# Side-chain swaps in a nanobody against a cyanobacterial cAMP-binding protein

The target, a cAMP-binding protein from Cyanobacteriota: MTQYKHEDRNHNREAQGLHPLDAIASDCPDRPTVKGETGNPSRALIKYAHSAQILTQLNSGQLFVVDSRRRCGLIVYKRFHAEFVGPGAAVGGIFDIECQQTIPVGDLVLLYPESYEERQKAFAIRRHWIRLMEQLTEQPVSLHRTQMLLTQFQHYFDRETVIRLPDEAIARLVGVLPQTVRTIRRLEQKSPVTVAVG

The starting nanobody: EVQLVESGGGLVQPGGSLRLSCAASGRTSSLFKMGWFRQAPGKGRELVASIYLSTGLTYYPDSVEGRFTISRDNAKRMVYLQMNSLRAEDTAVYYCAASDNMFRRDEYDYWGQGTQVTVSS

Predicted starting complex, target first:
Amino acid sequence: MTQYKHEDRNHNREAQGLHPLDAIASDCPDRPTVKGETGNPSRALIKYAHSAQILTQLNSGQLFVVDSRRRCGLIVYKRFHAEFVGPGAAVGGIFDIECQQTIPVGDLVLLYPESYEERQKAFAIRRHWIRLMEQLTEQPVSLHRTQMLLTQFQHYFDRETVIRLPDEAIARLVGVLPQTVRTIRRLEQKSPVTVAVG
Amino acid sequence: EVQLVESGGGLVQPGGSLRLSCAASGRTSSLFKMGWFRQAPGKGRELVASIYLSTGLTYYPDSVEGRFTISRDNAKRMVYLQMNSLRAEDTAVYYCAASDNMFRRDEYDYWGQGTQVTVSS
Repeated sequence: MTQYKHEDRNHNREAQGLHPLDAIASDCPDRPTVKGETGNPSRALIKYAHSAQILTQLNSGQLFVVDSRRRCGLIVYKRFHAEFVGPGAAVGGIFDIECQQTIPVGDLVLLYPESYEERQKAFAIRRHWIRLMEQLTEQPVSLHRTQMLLTQFQHYFDRETVIRLPDEAIARLVGVLPQTVRTIRRLEQKSPVTVAVG
Repeated sequence: EVQLVESGGGLVQPGGSLRLSCAASGRTSSLFKMGWFRQAPGKGRELVASIYLSTGLTYYPDSVEGRFTISRDNAKRMVYLQMNSLRAEDTAVYYCAASDNMFRRDEYDYWGQGTQVTVSS
């Protein structure tokens, strides 16, 4: 019963105010990064990082945005599940207070949001990714959920990137046991082409 | 397994309006997003609007921003494109498209047959 969106008045106001921004910021907004002397080089980027470095920064309360110009993302472990934080989404801050582990996916770059508008857009995009993953997990057949996630990740990130992801990460994302993920991965090694036949 | 059927195309004068409809049928529960593409003669297909079905998040390129509006009715499995302030350069075949992929806005797996929109004075 607690899986719904944030319900307080701040959420409602921000969602209504973000509709025009959401229309501009679509599912893959390839906009040029604003270059500039915005002070500290930290605006620039945290390029491809190990999970321990990211976890330390998130636990310090740092807010980031996943770079939307790259095929990248971050898997964030929570107590009993994981969340996928895709391109353009906020990570850290109030979303990830109890982050226990992170797993970078693909060519991860994290950016510092510098304005109120950038933060609000990133929050809306984070909620968007949460809802997309919920839609995927609404598929009641656990084998199907797992195949859907693996197929989409392999298509977007590439096969080598996905093979290196732990079975537990995939299992936590789609609400299945790690054994289910292991079984599917073994089947795909034997006949990878047959999985794509619809 | 997913079939898309467009309707609502036609001939209209510059400044006029049209509303396109796209009906989805089949295994639509796996769809994440739908969109409209257009193709003018001798040109490539271009995305003119997209919408994520579960969140309502939309996208428009600059060429149609403020003039076109995409909307959905999930109960009826319909997506609509309201086109206002039409111009001659909007003349094209318009295609409904759908994707079972939650990434990238221009990655679509299912396509309709297309409906002609002609804007002429």

The site is mostly helical. One target stretch presents H128, W129, L132, M133, Q135 and L136, and another supplies Q152, F153 and Y156. The nanobody meets the first mainly with CDR1 and CDR2, while CDR3 reaches both. Numbering is sequential along each chain rather than following an antibody scheme.

All structures and effects here are computed, with predicted complexes judged at the interface and nothing measured. Each mutant is built from and compared with the template, the best design so far.

## L to R at position 57, M to L at position 102

Q: What do a charge in CDR2 and a branched side chain in CDR3 do?

A: Predicted binding is much weaker. R57 still lies against the target's H128, while L102 gains target W129 but gives up M133. The nanobody moves, costing its F32 the contacts with target L132 and L136, and its T55 the hydrogen bond to H128. Either swap could be responsible.

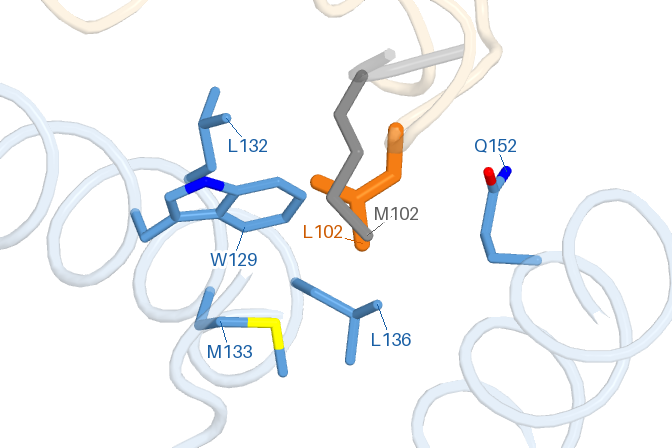
M to L at position 102 near target W129, L132 and M133, with the old side chain gray, the new one orange and target residues blue. Only one of the repeated predictions is pictured each time, with dashes for its possible hydrogen bonds; the description keeps to bonds found in a majority of the models.

## F to T at position 32, Y to I at position 52

Q: Can smaller side chains stand in for two aromatic rings?

A: The predicted effect is strongly negative, and the mutant cannot be placed reliably. In the template, F32 covers target L132, Q135 and L136, and Y52 covers H128 and L132. The shorter replacements probably leave this helix face poorly covered.

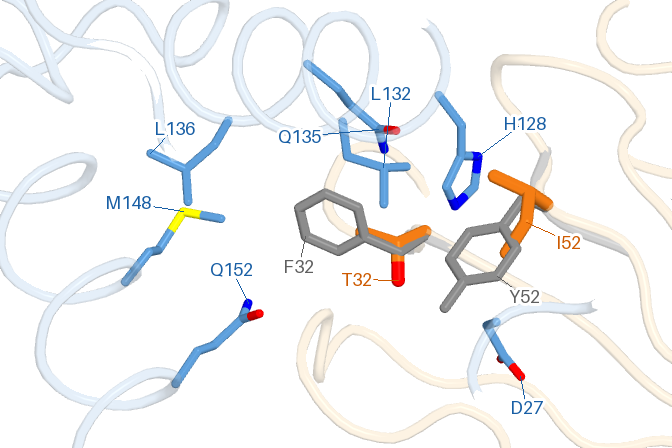
F to T at position 32 and Y to I at position 52, overlaid on the template's pose near target H128, L132 and L136.

## S to T at position 54

Q: Does one extra methyl group in CDR2 matter?

A: Yes, predicted binding is stronger, and this mutant becomes the template. Like serine, T54 hydrogen-bonds to the target's Q135, and the nanobody settles a little differently. Threonine's branch may steady the loop, though the contacts alone don't explain the gain.

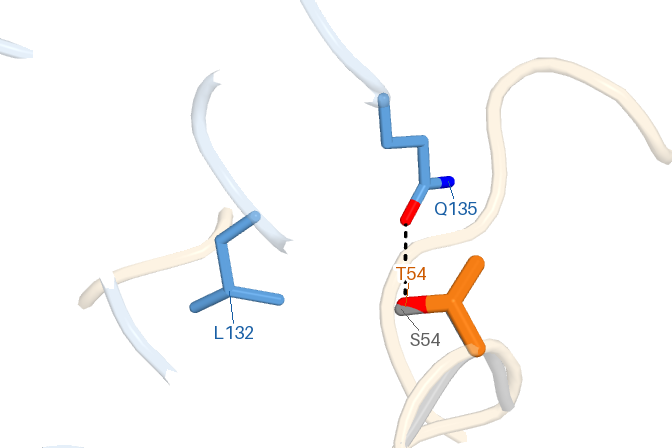
S to T at position 54, beside target L132 and Q135.

## M to F at position 102, R to P at position 105

Q: How does CDR3 take a phenyl ring and a proline?

A: Predicted binding is far weaker. F102 reaches the same target residues as methionine (W129, L132, M133, L136 and Q152), but the nanobody adopts a different orientation. R105 only grazed target R31, and proline finds no lasting partner. Either the bulky ring or the stiffened backbone may strain the fit.

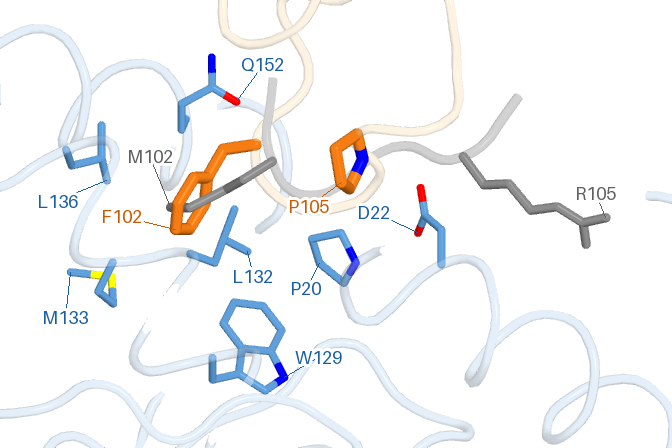
M to F at position 102 and R to P at position 105, with target W129, L132, M133 and L136.

## T to S at position 54, L to F at position 57

Q: What if serine returns and position 57 turns aromatic?

A: Predicted binding is about the same, so the template stays. S54 keeps the hydrogen bond to target Q135. Where leucine touched target I24 and H128, F57 lies across A124, I125 and H128. Since serine alone scores below threonine, the ring may be making up the difference.

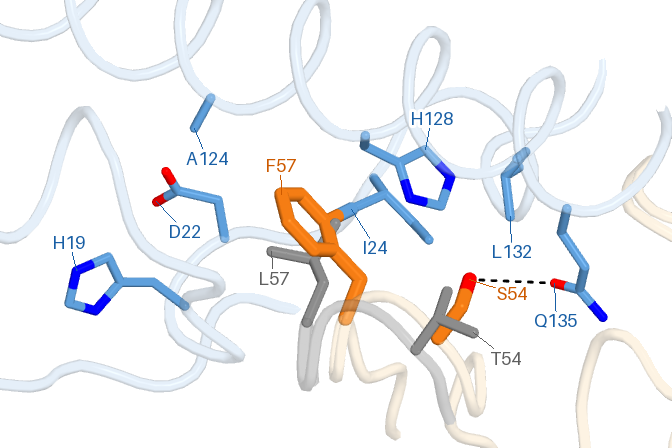
T to S at position 54 and L to F at position 57, near target A124, H128 and Q135.

## L to H at position 31, F to W at position 103

Q: What comes of a histidine in CDR1 and a larger ring in CDR3?

A: The predicted effect is negative. H31 only brushes target Q135, losing the backbone hydrogen bond L31 made. W103 keeps phenylalanine's neighbors and adds a hydrogen bond to the backbone of target Q152, but the binder's M102 slips off M133. The new bond apparently fails to repay these losses.

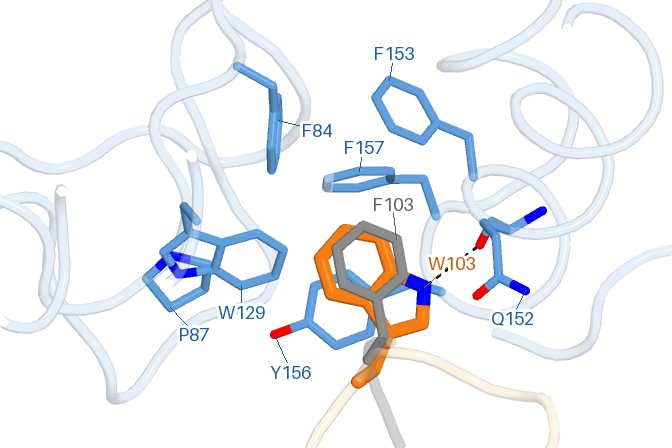
F to W at position 103, among target F84, W129, Q152, F153 and Y156.

## Y to W at position 59, M to Y at position 102

Q: Is there room for two bulkier side chains?

A: Predicted binding is much weaker, with no trustworthy model of the complex. The template's Y59 only skims target I24 and R31, whereas M102 nestles among W129, L132, M133 and L136. Tyrosine's rigid ring and polar hydroxyl plausibly suit that greasy spot poorly, though W59 may contribute.

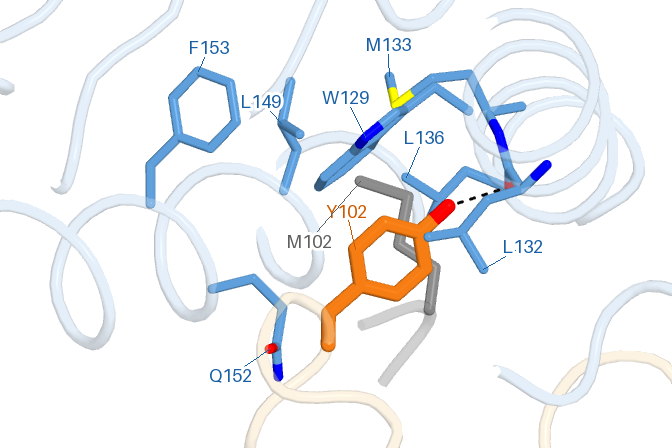
M to Y at position 102, near target W129, L132, M133 and L136.

## S to Y at position 50, Y to I at position 52

Q: Can CDR2's tyrosine move two positions earlier?

A: The predicted effect is sharply negative, and the binding orientation becomes uncertain. The binder's S50 had no regular target partner, so the pair adds bulk there while removing the ring from target H128 and L132. Both mutants carrying I52 fare badly, hinting that the ring matters.

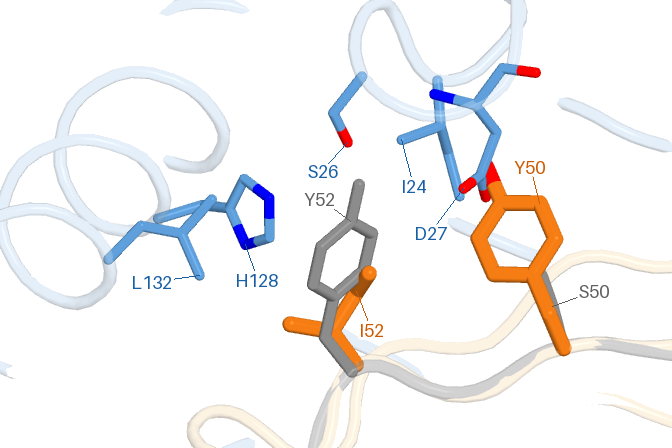
S to Y at position 50 and Y to I at position 52, overlaid on the template's pose near target D27, H128 and L132.

## L to F at position 57, R to E at position 105

Q: What happens when the ring at 57 accompanies a charge reversal?

A: Predicted binding is stronger, and both swaps enter the template. F57 again trades target I24 for A124 and I125 while keeping H128, a broad surface that should suit a flat ring. E105 grazes target A25 instead of R31. Removing a positive charge near that arginine may help, but the two effects can't be separated.

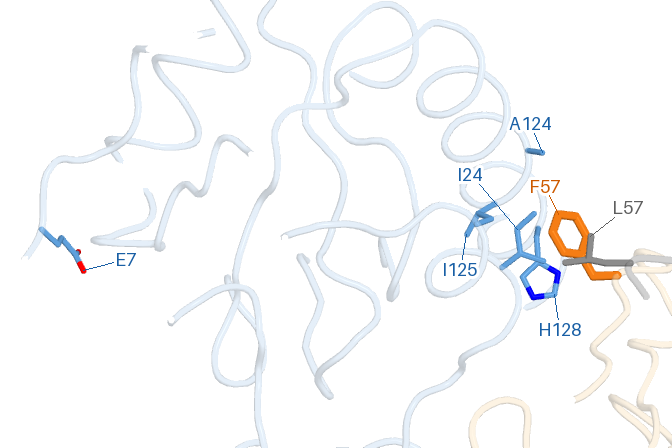
L to F at position 57, with target I24, A124, I125 and H128.

## M to V at position 102, F to D at position 103

Q: Can CDR3's hydrophobic pair become a short branch and an acid?

A: Predicted binding is far weaker, and no dependable placement emerges. Valine lacks methionine's reach toward target M133 and L136. Aspartate would put a charge where F103 sits among target F84, W129, F153 and Y156, and burying an unpaired charge is usually costly.

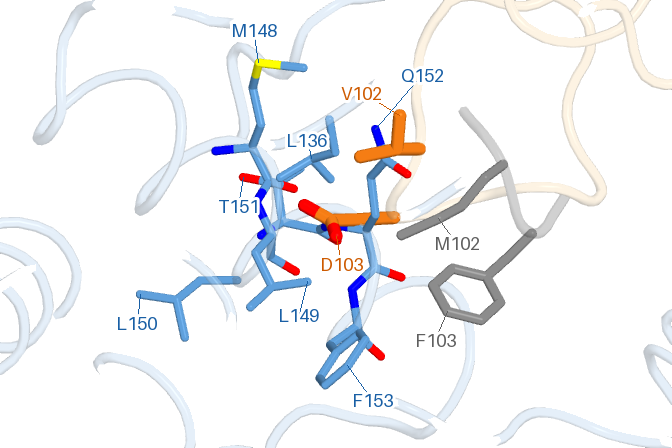
M to V at position 102 and F to D at position 103, overlaid on the template's pose near target L136, Q152 and F153.

## F to K at position 32, E to L at position 105

Q: What if CDR1 gains a charge and CDR3 loses one?

A: The predicted effect is strongly negative, leaving the nanobody's position unresolved. E105 hardly reached target A25, so lysine is the likelier cause: it replaces the ring covering target L132 and L136 with a charged chain.

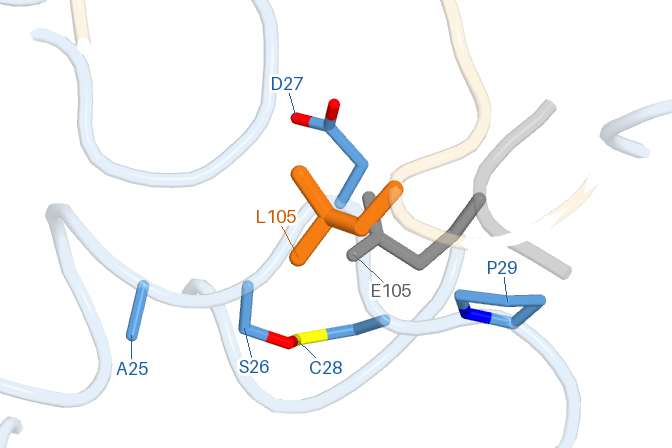
E to L at position 105, overlaid on the template's pose near target A25, S26 and D27.

## D to S at position 100, E to P at position 105

Q: How does CDR3 fare without these two acids?

A: Predicted binding is much weaker. S100 keeps the backbone hydrogen bond to target Q152, and P105 has no consistent contact. As the nanobody moves, its F32, Y52 and T55 each lose a contact with the target helix, and its R104 approaches the like-charged target R71. Proline may be distorting the loop.

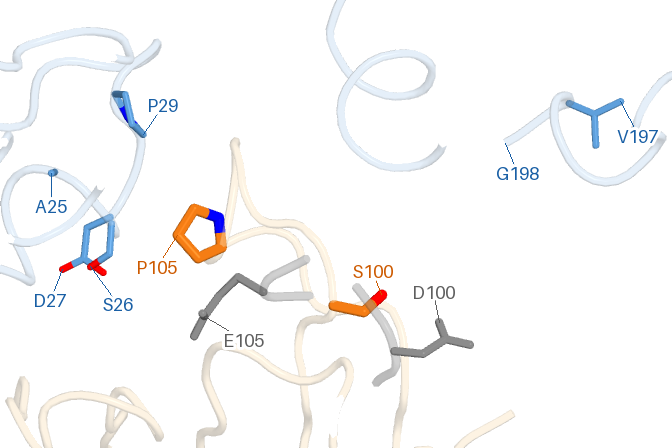
D to S at position 100 and E to P at position 105, with target A25, D27 and V197.

## M to F at position 102

Q: What does phenylalanine do here on its own?

A: The predicted effect is large and negative. F102 touches target W129, L132, L136 and Q152 but misses M133. The earlier F102 mutant kept M133 and also fared badly, so shape is the likelier issue: methionine's slender, flexible chain can probably bend into space that rings and branches cannot.

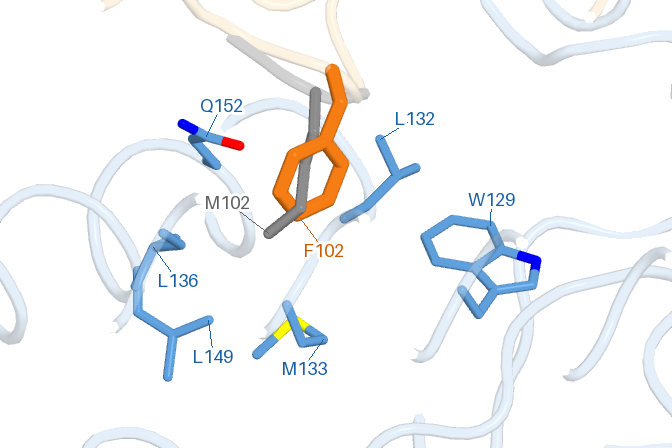
M to F at position 102, among target W129, L132, M133 and L136.

## F to I at position 57, F to N at position 103

Q: Can an aliphatic residue and an amide replace two phenylalanines?

A: Predicted binding is far weaker, and the modelled placement is unreliable. Leucine served at binder position 57 before, so suspicion falls mainly on N103. Though uncharged, it is small and polar, an unlikely match for target F84, W129, F153 and Y156.

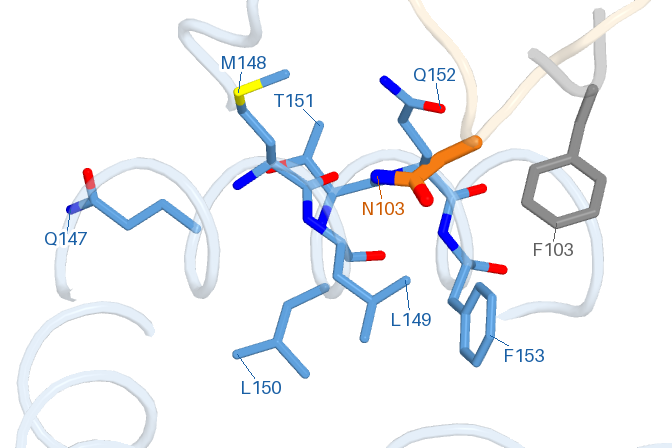
F to N at position 103, overlaid on the template's pose near target L149, Q152 and F153.

## D to Q at position 100, N to G at position 101

Q: What do a longer, neutral side chain and a glycine do in CDR3?

A: The predicted effect is positive, making this the new template. Q100 keeps the backbone hydrogen bond to target Q152 and also reaches V197. G101 gives up most of asparagine's contact with Q152, but the binder's M102 now presses against that residue and F103 gains target F157. Glycine's flexibility may let the loop seat better, though neither swap is tested alone.

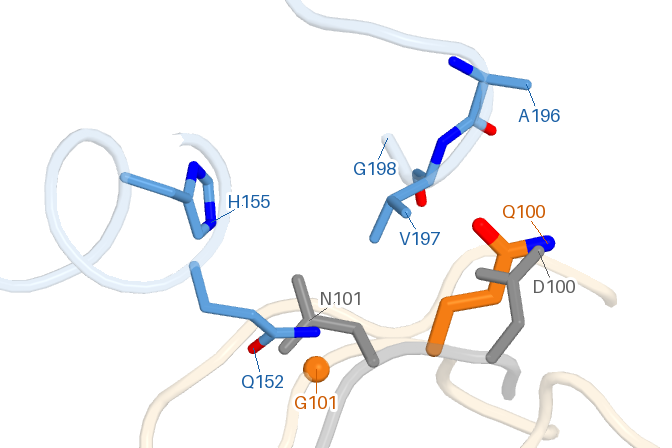
D to Q at position 100 and N to G at position 101, beside target Q152, H155 and V197.

## Y to A at position 59, E to L at position 105

Q: What follows from trimming a tyrosine and making position 105 nonpolar?

A: Predicted binding is weaker. Neither residue at binder position 59 holds a target contact. In the current template, however, E105 rests against and hydrogen-bonds to target Y156, and leucine does neither. That loss may outweigh a new hydrogen bond from the binder's E107 to target H155.

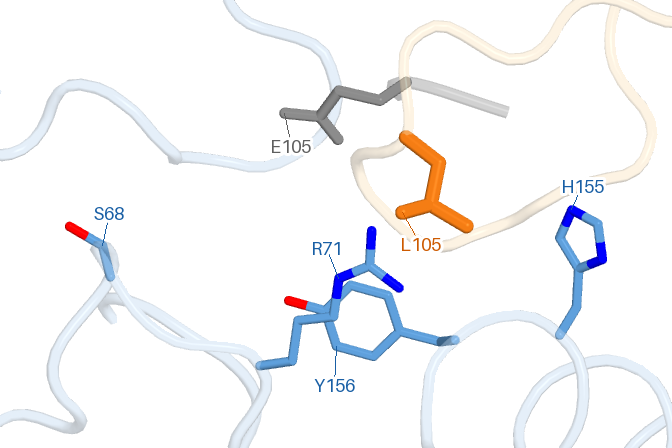
E to L at position 105, near target R71, H155 and Y156.

## Y to N at position 59, F to Y at position 103

Q: How do an amide at 59 and a hydroxyl at 103 fare?

A: Predicted binding is much weaker. N59, like the tyrosine before it, stays clear of the target. Y103 keeps target W129 and Y156 but loses F84, F153 and F157, suggesting that its hydroxyl keeps the ring out of this nonpolar pocket.

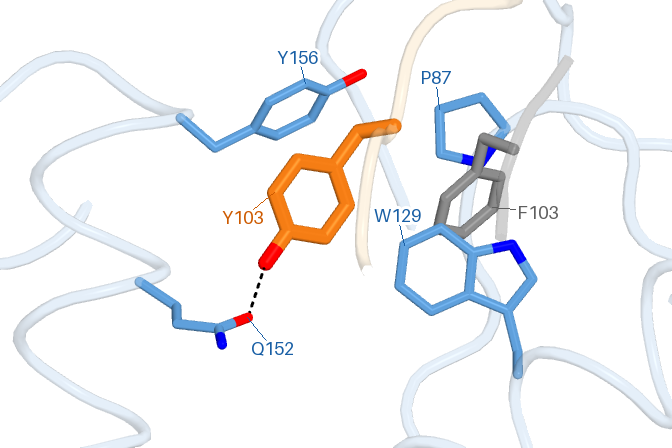
F to Y at position 103, with target P87, W129, Q152 and Y156.

## The final design

The best design carries S to T at position 54, L to F at position 57, D to Q at position 100, N to G at position 101 and R to E at position 105. Its interface is confidently modelled, and predicted binding is far stronger than at the start.

Its sequence: EVQLVESGGGLVQPGGSLRLSCAASGRTSSLFKMGWFRQAPGKGRELVASIYLTTGFTYYPDSVEGRFTISRDNAKRMVYLQMNSLRAEDTAVYYCAASQGMFREDEYDYWGQGTQVTVSS

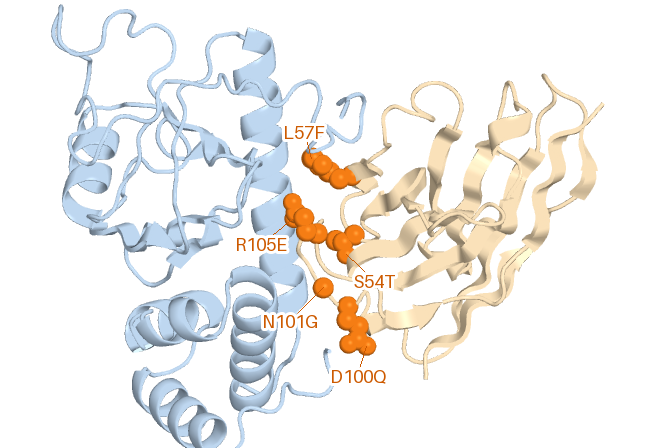
The final complex, with the target pale blue, the nanobody pale orange and side chains that differ from the start as orange spheres.

## What this target wants

The predictions favor a hydrophobic pair in CDR3: flexible methionine at 102 against target W129, M133 and L136, and phenylalanine at 103 among F84, W129, F153, Y156 and F157. They also favor rings at binder positions 32, 52 and 57 along the target helix from A124 to L136.

Around this core, the preferred models use hydrogen bonds from the binder's T54 and L31 backbone to target Q135, from T55 to H128, and from E105 to Y156. Glutamine at 100 with glycine at 101 is favored as a pair, with backbone bonds from 100 and 102 to target Q152.

The predictions argue against rings or branches at 102, polar groups at 103, losing the rings at 32 and 52, and proline at 105. Apart from phenylalanine at 102, these warnings come from paired swaps, so each is an inference.